Substitutions in a minibinder against a pyridoxamine 5'-phosphate oxidase N-terminal domain-containing protein from unclassified Chloroflexota

Target sequence: MPDLTPVLALLAETRSLSLATLDPDGRPRATPLFFAFDDQACLFFLSERETQHCRNLSRDSSAAASLYPEVADWHEIRGLQIRGFASVVPASEREPALALYTTRFPFAGELGGIVSLSEIYCLHPTWVRLIDNRQGFGYKREWNLP

Starting binder sequence: SDSFFEFSDFGKSEKSKEVKELFRKMIEALKNGDDEKLQELMKQLEDLLKNGNFSEEQEEEIRDAAWMIILTFGPDN

All structures and binding effects described here were predicted by computation, and none was measured in the laboratory.

1. The binder variant p.Trp67Phe + p.Met68Trp left computed binding essentially unchanged, and the starting design remained the baseline. In helix 4, Phe67 lay against target Phe34 as tryptophan had. Trp68 kept methionine's aromatic partners and hydrogen-bonded to target Tyr101, but lost target Ile114. The binder shifted, trading contacts elsewhere as well.

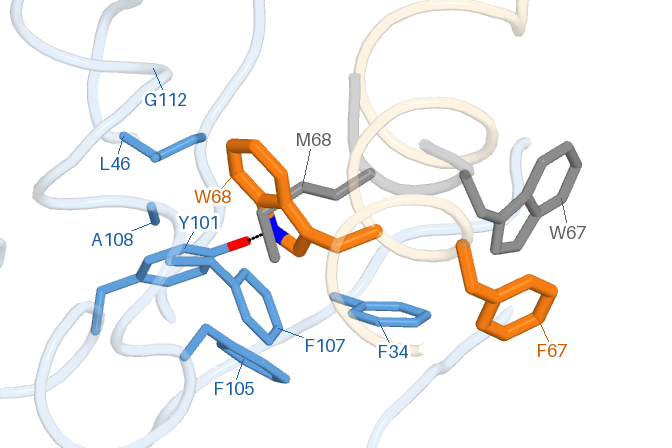
Binder p.Trp67Phe + p.Met68Trp near target Phe34, Tyr101, Phe105 and Phe107, with old side chains in gray, new ones in orange and target residues in blue. The close-ups each come from a single predicted structure, whose polar contacts are dashed; only those that persist from model to model count as bonds in the text.

2. p.Phe7Tyr + p.Glu61Tyr was predicted to improve binding and became the baseline. Neither original residue had consistently reached the target. Tyr7, in helix 1, only grazed target Glu110, whereas Tyr61, in helix 4, rested against target Pro106, Phe107 and Leu111 and hydrogen-bonded to Glu110 and the Phe107 backbone. A ring bearing a hydroxyl plausibly suited this partly polar patch, although neither substitution was tested alone.

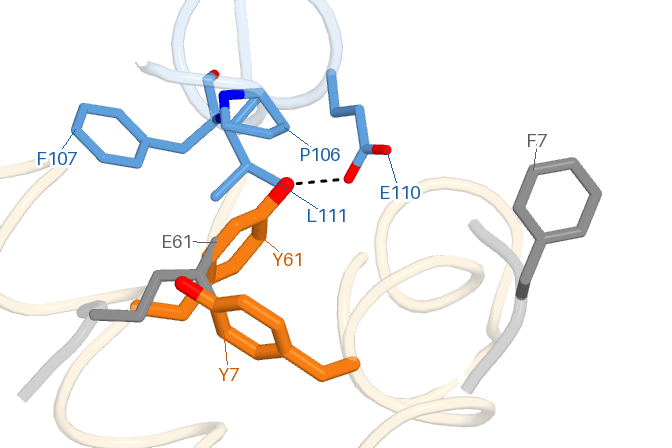
p.Phe7Tyr + p.Glu61Tyr with target Pro106, Phe107, Glu110 and Leu111.

3. Computed binding went down with p.Tyr61Met + p.Pro75Thr, which was discarded. Met61 lacked tyrosine's hydrogen bonds and merely brushed target Phe107. In the binder's terminal loop, Thr75 lost the backbone hydrogen bond between proline and target Gln52. New salt bridges elsewhere apparently did not compensate.

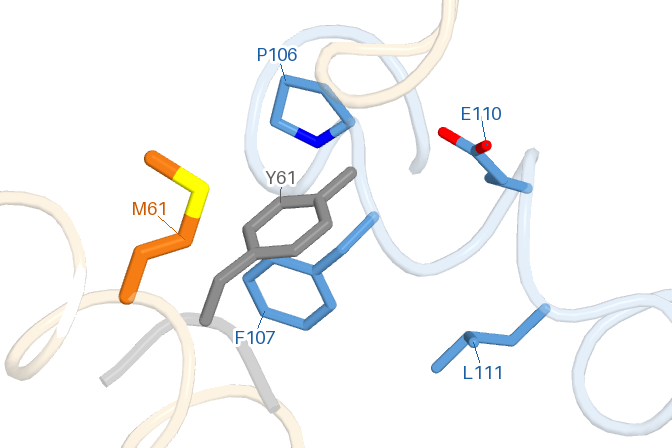
p.Tyr61Met with target Pro106, Phe107, Glu110 and Leu111.

4. p.Asp2Ser + p.Thr72Val gave a predicted gain and was carried forward. Binder position 2 had no persistent target contact with either residue. Val72, in helix 4, retained threonine's contacts with target Leu46 and Ser47 and its backbone hydrogen bond to target Glu48. Replacing a hydroxyl with a methyl may have eased burial, but the unchanged contacts did not explain the gain.

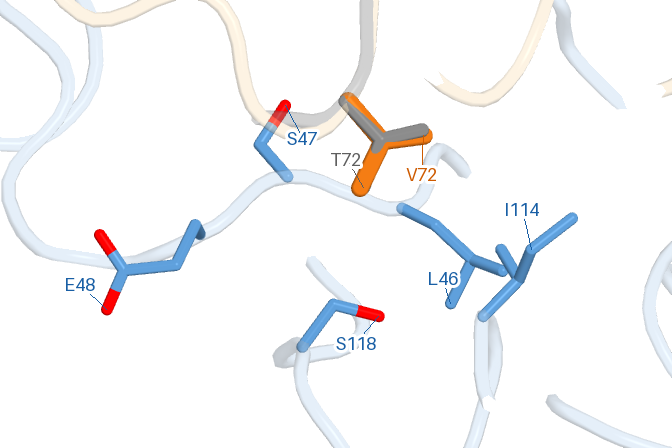
p.Thr72Val with target Leu46, Ser47 and Glu48.

5. p.Gly11Val + p.Met68Ile was predicted to destabilize the complex severely and was dropped. Where glycine had only skimmed the target, Val11 in helix 1 engaged target Pro106, Phe107 and Glu110. The shorter, branched Ile68 kept target Phe34 and Phe105 but lost Tyr101, Phe107, Ala108 and Ile114. The binder also moved, breaking the hydrogen bond from its Tyr61 to target Glu110.

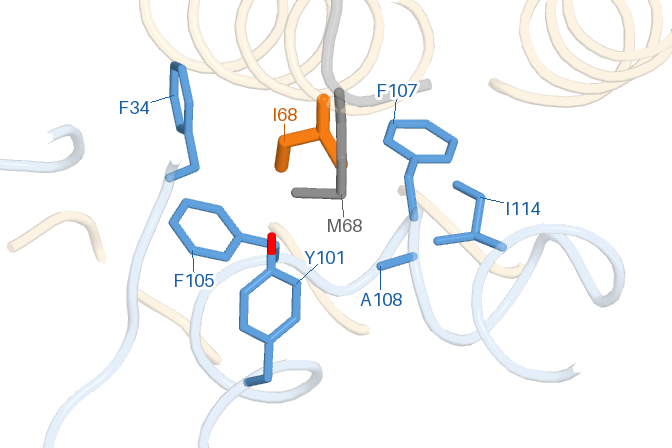
p.Met68Ile with target Phe34, Tyr101, Phe105, Phe107, Ala108 and Ile114.

6. With p.Tyr61Gln + p.Gly74Ser, computed binding held level and the baseline stood. Gln61 gave up tyrosine's packing and hydrogen bonds, while loop residue Ser74, like glycine, lightly touched target Thr51. Binder Asn77 gained a hydrogen bond to target His53. Either such gains offset the loss, or Tyr61 mattered less than its contacts implied.

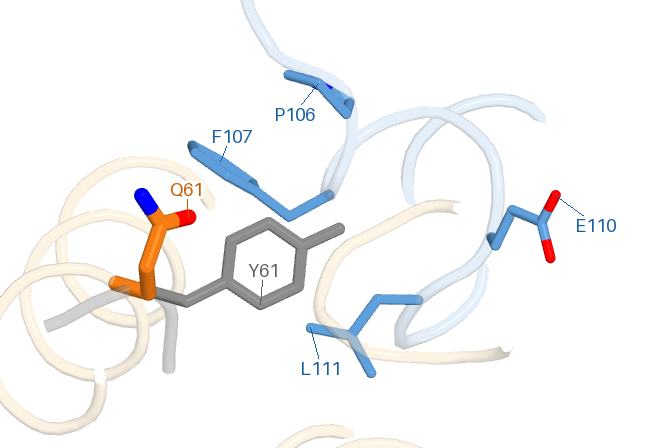
p.Tyr61Gln with target Pro106, Phe107, Glu110 and Leu111.

7. p.Phe23Leu + p.Ile69His was predicted to be neutral and was not retained. Leu23, in helix 2, still met target Leu111, and His69, in helix 4, still met target Ile114. In this arrangement, both contacts seemed tolerant of a different side chain.

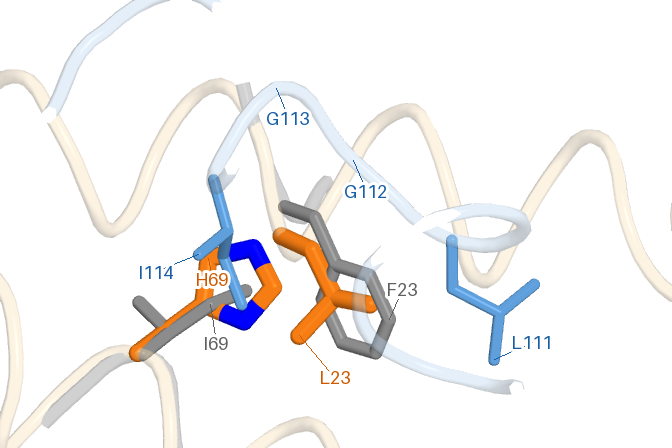
p.Phe23Leu + p.Ile69His with target Leu111 and Ile114.

8. p.Gly11Val + p.Asp64Glu was predicted to stabilize the complex and became the baseline. Val11 again engaged target Pro106, Phe107 and Glu110. In helix 4, Glu64 preserved aspartate's salt bridge to target Arg15, and the longer side chain lay along target Arg15, Phe34 and Phe105 instead of Phe107. The binder shifted, bringing its Phe4 onto target Thr103 and its Tyr7 onto target Pro106 and Phe107. Given variant 5, the value of Val11 appeared to depend on the accompanying substitution.

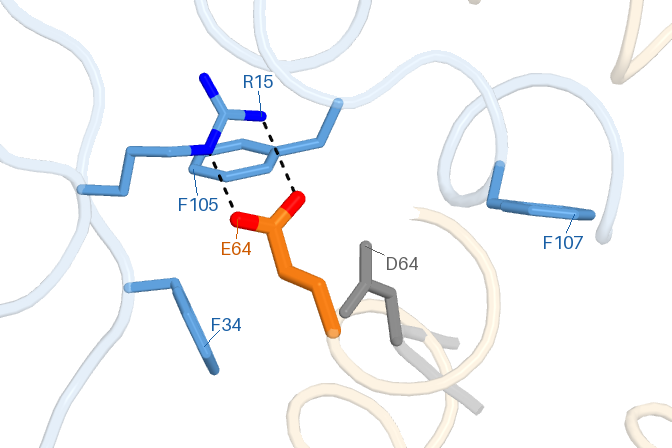
p.Asp64Glu with target Arg15, Phe34, Phe105 and Phe107.

9. No clear change in computed binding followed p.Arg24Glu + p.Met68Ile, so the baseline was kept. In helix 2, Glu24 reached target Leu111 and hydrogen-bonded to the target Gly112 backbone, where arginine had made no lasting contact. Ile68 held target Phe34 and Phe105 but lost Tyr101. The two effects may have cancelled, and Met68 now had fewer partners to lose than in variant 5.

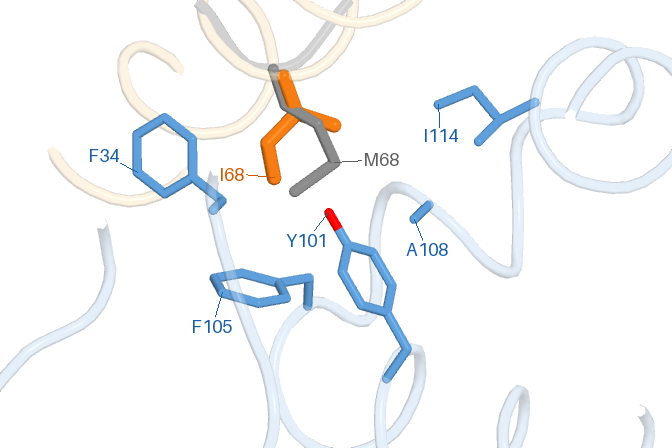
p.Met68Ile with target Phe34, Tyr101 and Phe105.

10. p.Phe4Lys + p.Lys20Tyr produced a large predicted loss and was rejected. Lys4 abandoned the phenyl ring's contacts with target Thr103 and Pro106, while Tyr20, in helix 2, kept lysine's partners, target Phe107 and Leu111. Binder Tyr7, Phe10 and Val11 also lost contacts, suggesting that helix 1 had loosened from the target.

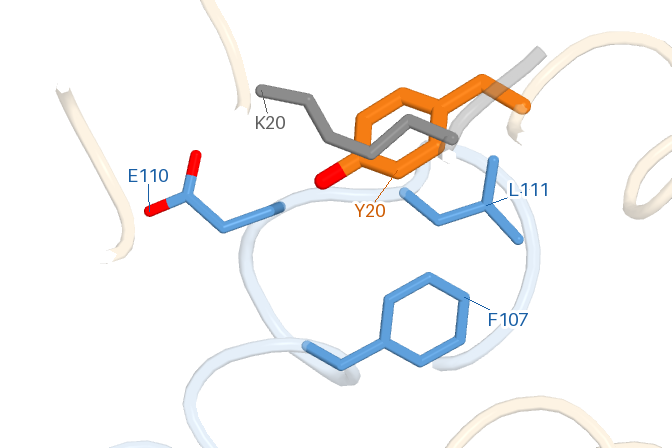
p.Lys20Tyr with target Phe107, Glu110 and Leu111.

11. p.Ile62Tyr + p.Met68Leu was predicted to impair binding and was set aside. Tyr62, in helix 4, met target Phe107 as isoleucine had, and Leu68 added target Ala108 and Ile114 to methionine's partners. However, binder Phe4 left target Thr103, and binder Tyr7 left target Pro106 and Phe107. Extra packing by helix 4 may have come at the expense of helix 1.

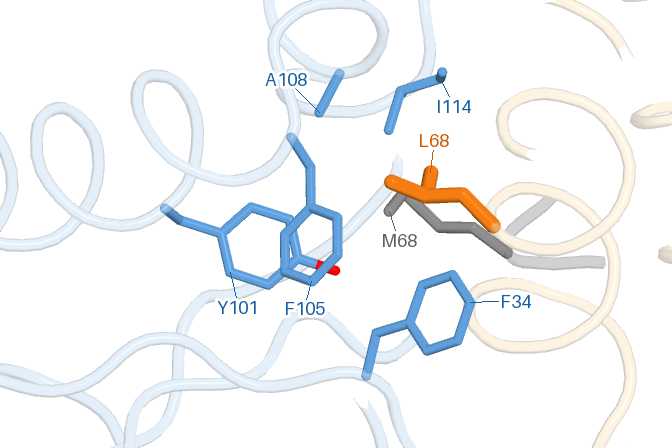
p.Met68Leu with target Phe34, Tyr101, Phe105, Ala108 and Ile114.

12. Computed binding fell with p.Phe23Gln + p.Lys31Ile, leaving the baseline in place. Phe23 had rested against target Phe107 and Leu111, but polar Gln23 only grazed Leu111. Further along helix 2, Ile31 kept target Leu117 but could not form lysine's salt bridge to target Glu48. Either loss could have contributed, as could weakened helix 1 contacts.

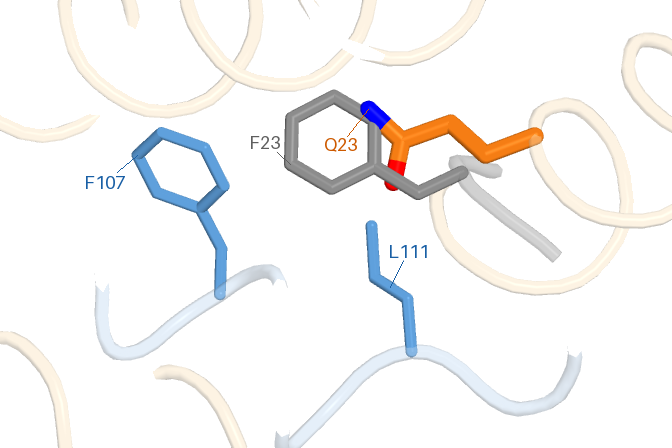
p.Phe23Gln with target Phe107 and Leu111.

13. p.Phe4Tyr + p.Lys20Arg made little predicted difference and was not adopted. Tyr4 preserved the ring contacts with target Thr103 and Pro106, while Arg20 kept target Phe107 but not Leu111. Conserving the ring and the positive charge was apparently sufficient.

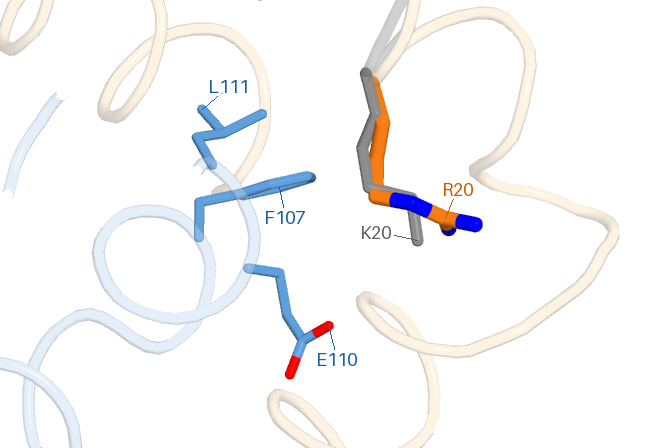
p.Lys20Arg with target Phe107, Glu110 and Leu111.

14. p.Val11Gln + p.Phe23Tyr was predicted to impair binding greatly and was discarded. Gln11 retained target Glu110 but lost Pro106 and Phe107, and Tyr23 retained target Leu111 but lost Phe107. Binder Phe10 and Val19 also left that ring. Added polarity probably suited the nonpolar surroundings of target Phe107 poorly.

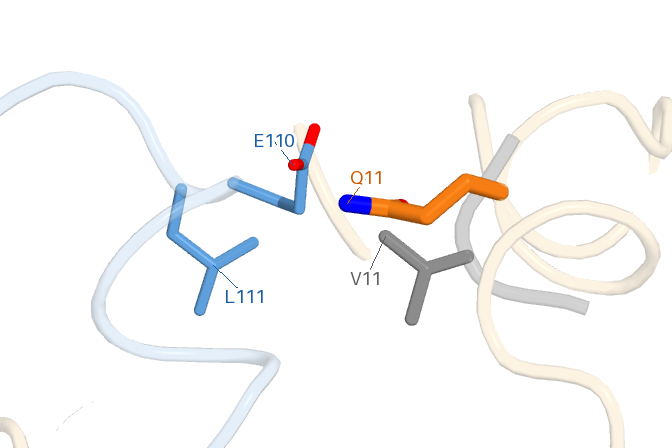
p.Val11Gln with target Glu110 and Leu111, the old binder superimposed on the new pose.

15. Computed binding dropped sharply with p.Lys20Phe + p.Met68Leu, and the baseline was unchanged. Phe20 kept target Phe107 but lost Leu111, while Leu68 added target Ile114. These modest changes hardly explained the drop, but binder Phe4, Phe10 and Val11 also lost contacts. As in variant 10, an aromatic residue at position 20 accompanied a disturbed helix 1.

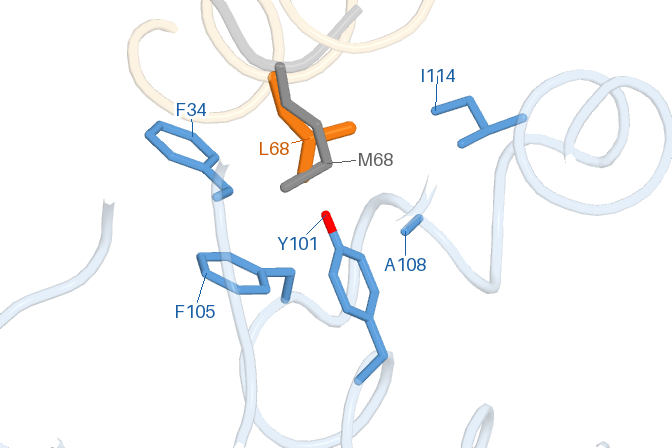
p.Met68Leu with target Phe34, Tyr101, Phe105 and Ile114.

16. p.Phe10Asp + p.Glu64Asp was predicted to destabilize the complex and was not kept. Charged Asp10 lost phenylalanine's contact with target Phe107. Asp64 maintained the salt bridge to target Arg15 but exchanged target Phe34 and Phe105 for Phe107. The binder shifted and its Phe4 and Tyr7 lost contacts gained in variant 8, suggesting that the salt bridge alone could not hold that arrangement.

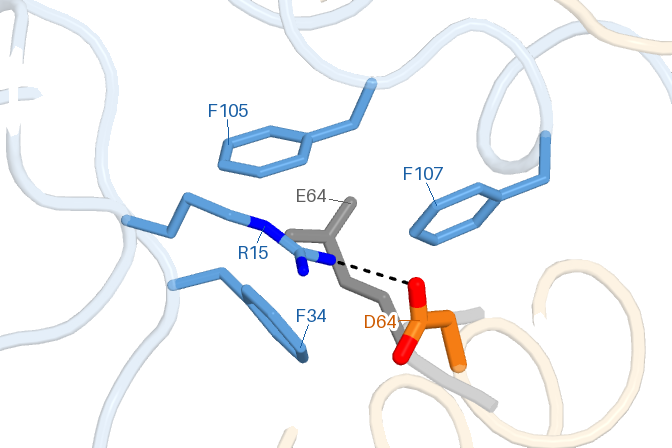
p.Glu64Asp with target Arg15, Phe34, Phe105 and Phe107.

17. A large predicted loss came with p.Ile27Met + p.Trp67Val, which was rejected. In helix 2, Met27 settled against target Gly113 and Ile114, where isoleucine had only brushed Ile114 and Leu117. Val67 still met target Phe34, though with a much smaller side chain than tryptophan. Losing the ring may have mattered, and binder Phe4, Tyr7 and Phe10 again lost contacts.

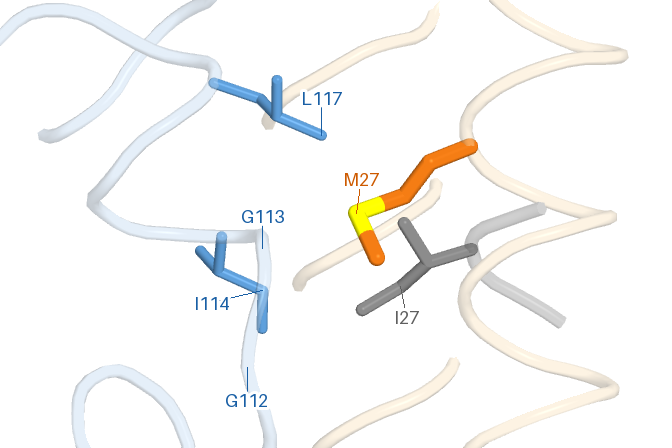
p.Ile27Met with target Gly113, Ile114 and Leu117.

18. Computed binding went up with p.Arg24Glu + p.Ile69Val, which became the baseline. Unlike arginine, Glu24 lay against target Leu111 and hydrogen-bonded to the backbone of target Gly112 and Gly113, where a carboxylate could accept bonds from exposed amides. The smaller Val69 loosened isoleucine's contact with target Leu111, and binder Met68 gained target Phe107 while losing Tyr101 and Phe105. The new hydrogen bonds offered a plausible explanation, but Glu24 had brought no net gain alongside Ile68 in variant 9.

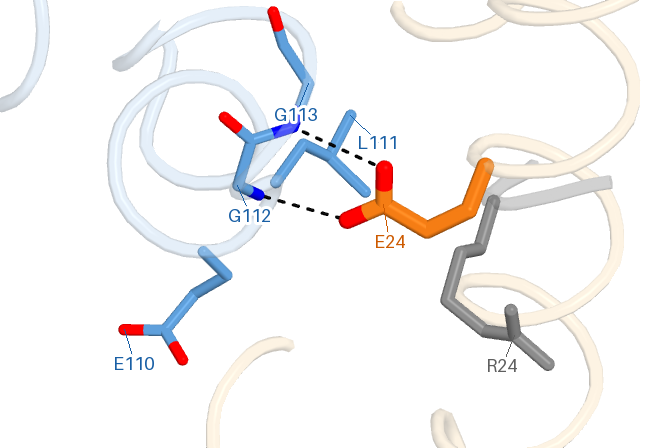
p.Arg24Glu with target Leu111, Gly112 and Gly113.

Variant 18 was the best design overall, with a confidently modelled interface and far better predicted binding than the start. It carried p.Asp2Ser + p.Phe7Tyr + p.Gly11Val + p.Arg24Glu + p.Glu61Tyr + p.Asp64Glu + p.Ile69Val + p.Thr72Val, although binder Tyr61 no longer made a lasting target contact.

Final binder sequence: SSSFFEYSDFVKSEKSKEVKELFEKMIEALKNGDDEKLQELMKQLEDLLKNGNFSEEQEEYIREAAWMVILVFGPDN

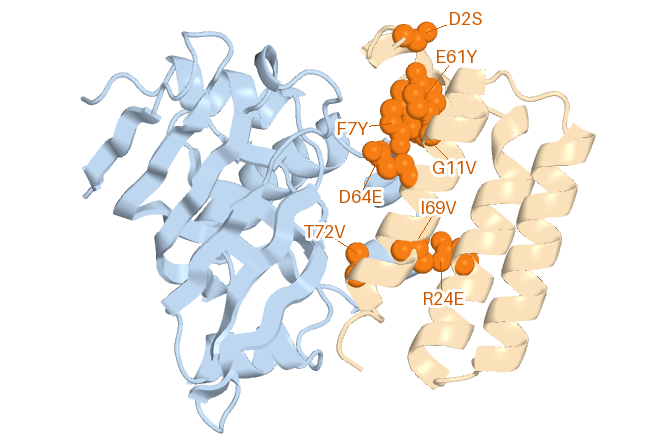
The final complex, with the target in pale blue, the binder in pale orange and side chains differing from the start as orange spheres.

Overall, the predictions favored a largely nonpolar enclosure of target Pro106, Phe107 and Leu111. The binder supplied rings at positions 7, 10 and 23, valine at 11, and aliphatic packing from Val19, Ile62 and Ala65, with another ring at 4 reaching target Thr103. Along the target's strands, they favored an aromatic residue at binder position 67 and methionine at 68 against Phe34, and valine at 72 beside Leu46 and Ser47, with binder Leu71 and Phe73 extending the packing.

The favored charged residues were binder Glu64, long enough to pair with target Arg15 while lying against Phe34 and Phe105, and binder Glu24, facing the target Gly112 and Gly113 backbone. In the final model, binder Lys12 and Lys20 also paired with target Glu110, and binder Asp76 with target Arg29.

With the caveat that all substitutions were made in pairs, the predictions argued against charge at binder positions 4 and 10, glutamine at 11 or 23, aromatics at 20, leucine at 68 and valine at 67. Above all, they favored keeping binder helix 1 seated on the target, since its contacts eroded in every predicted loss after variant 8, even when helix 4 gained new ones.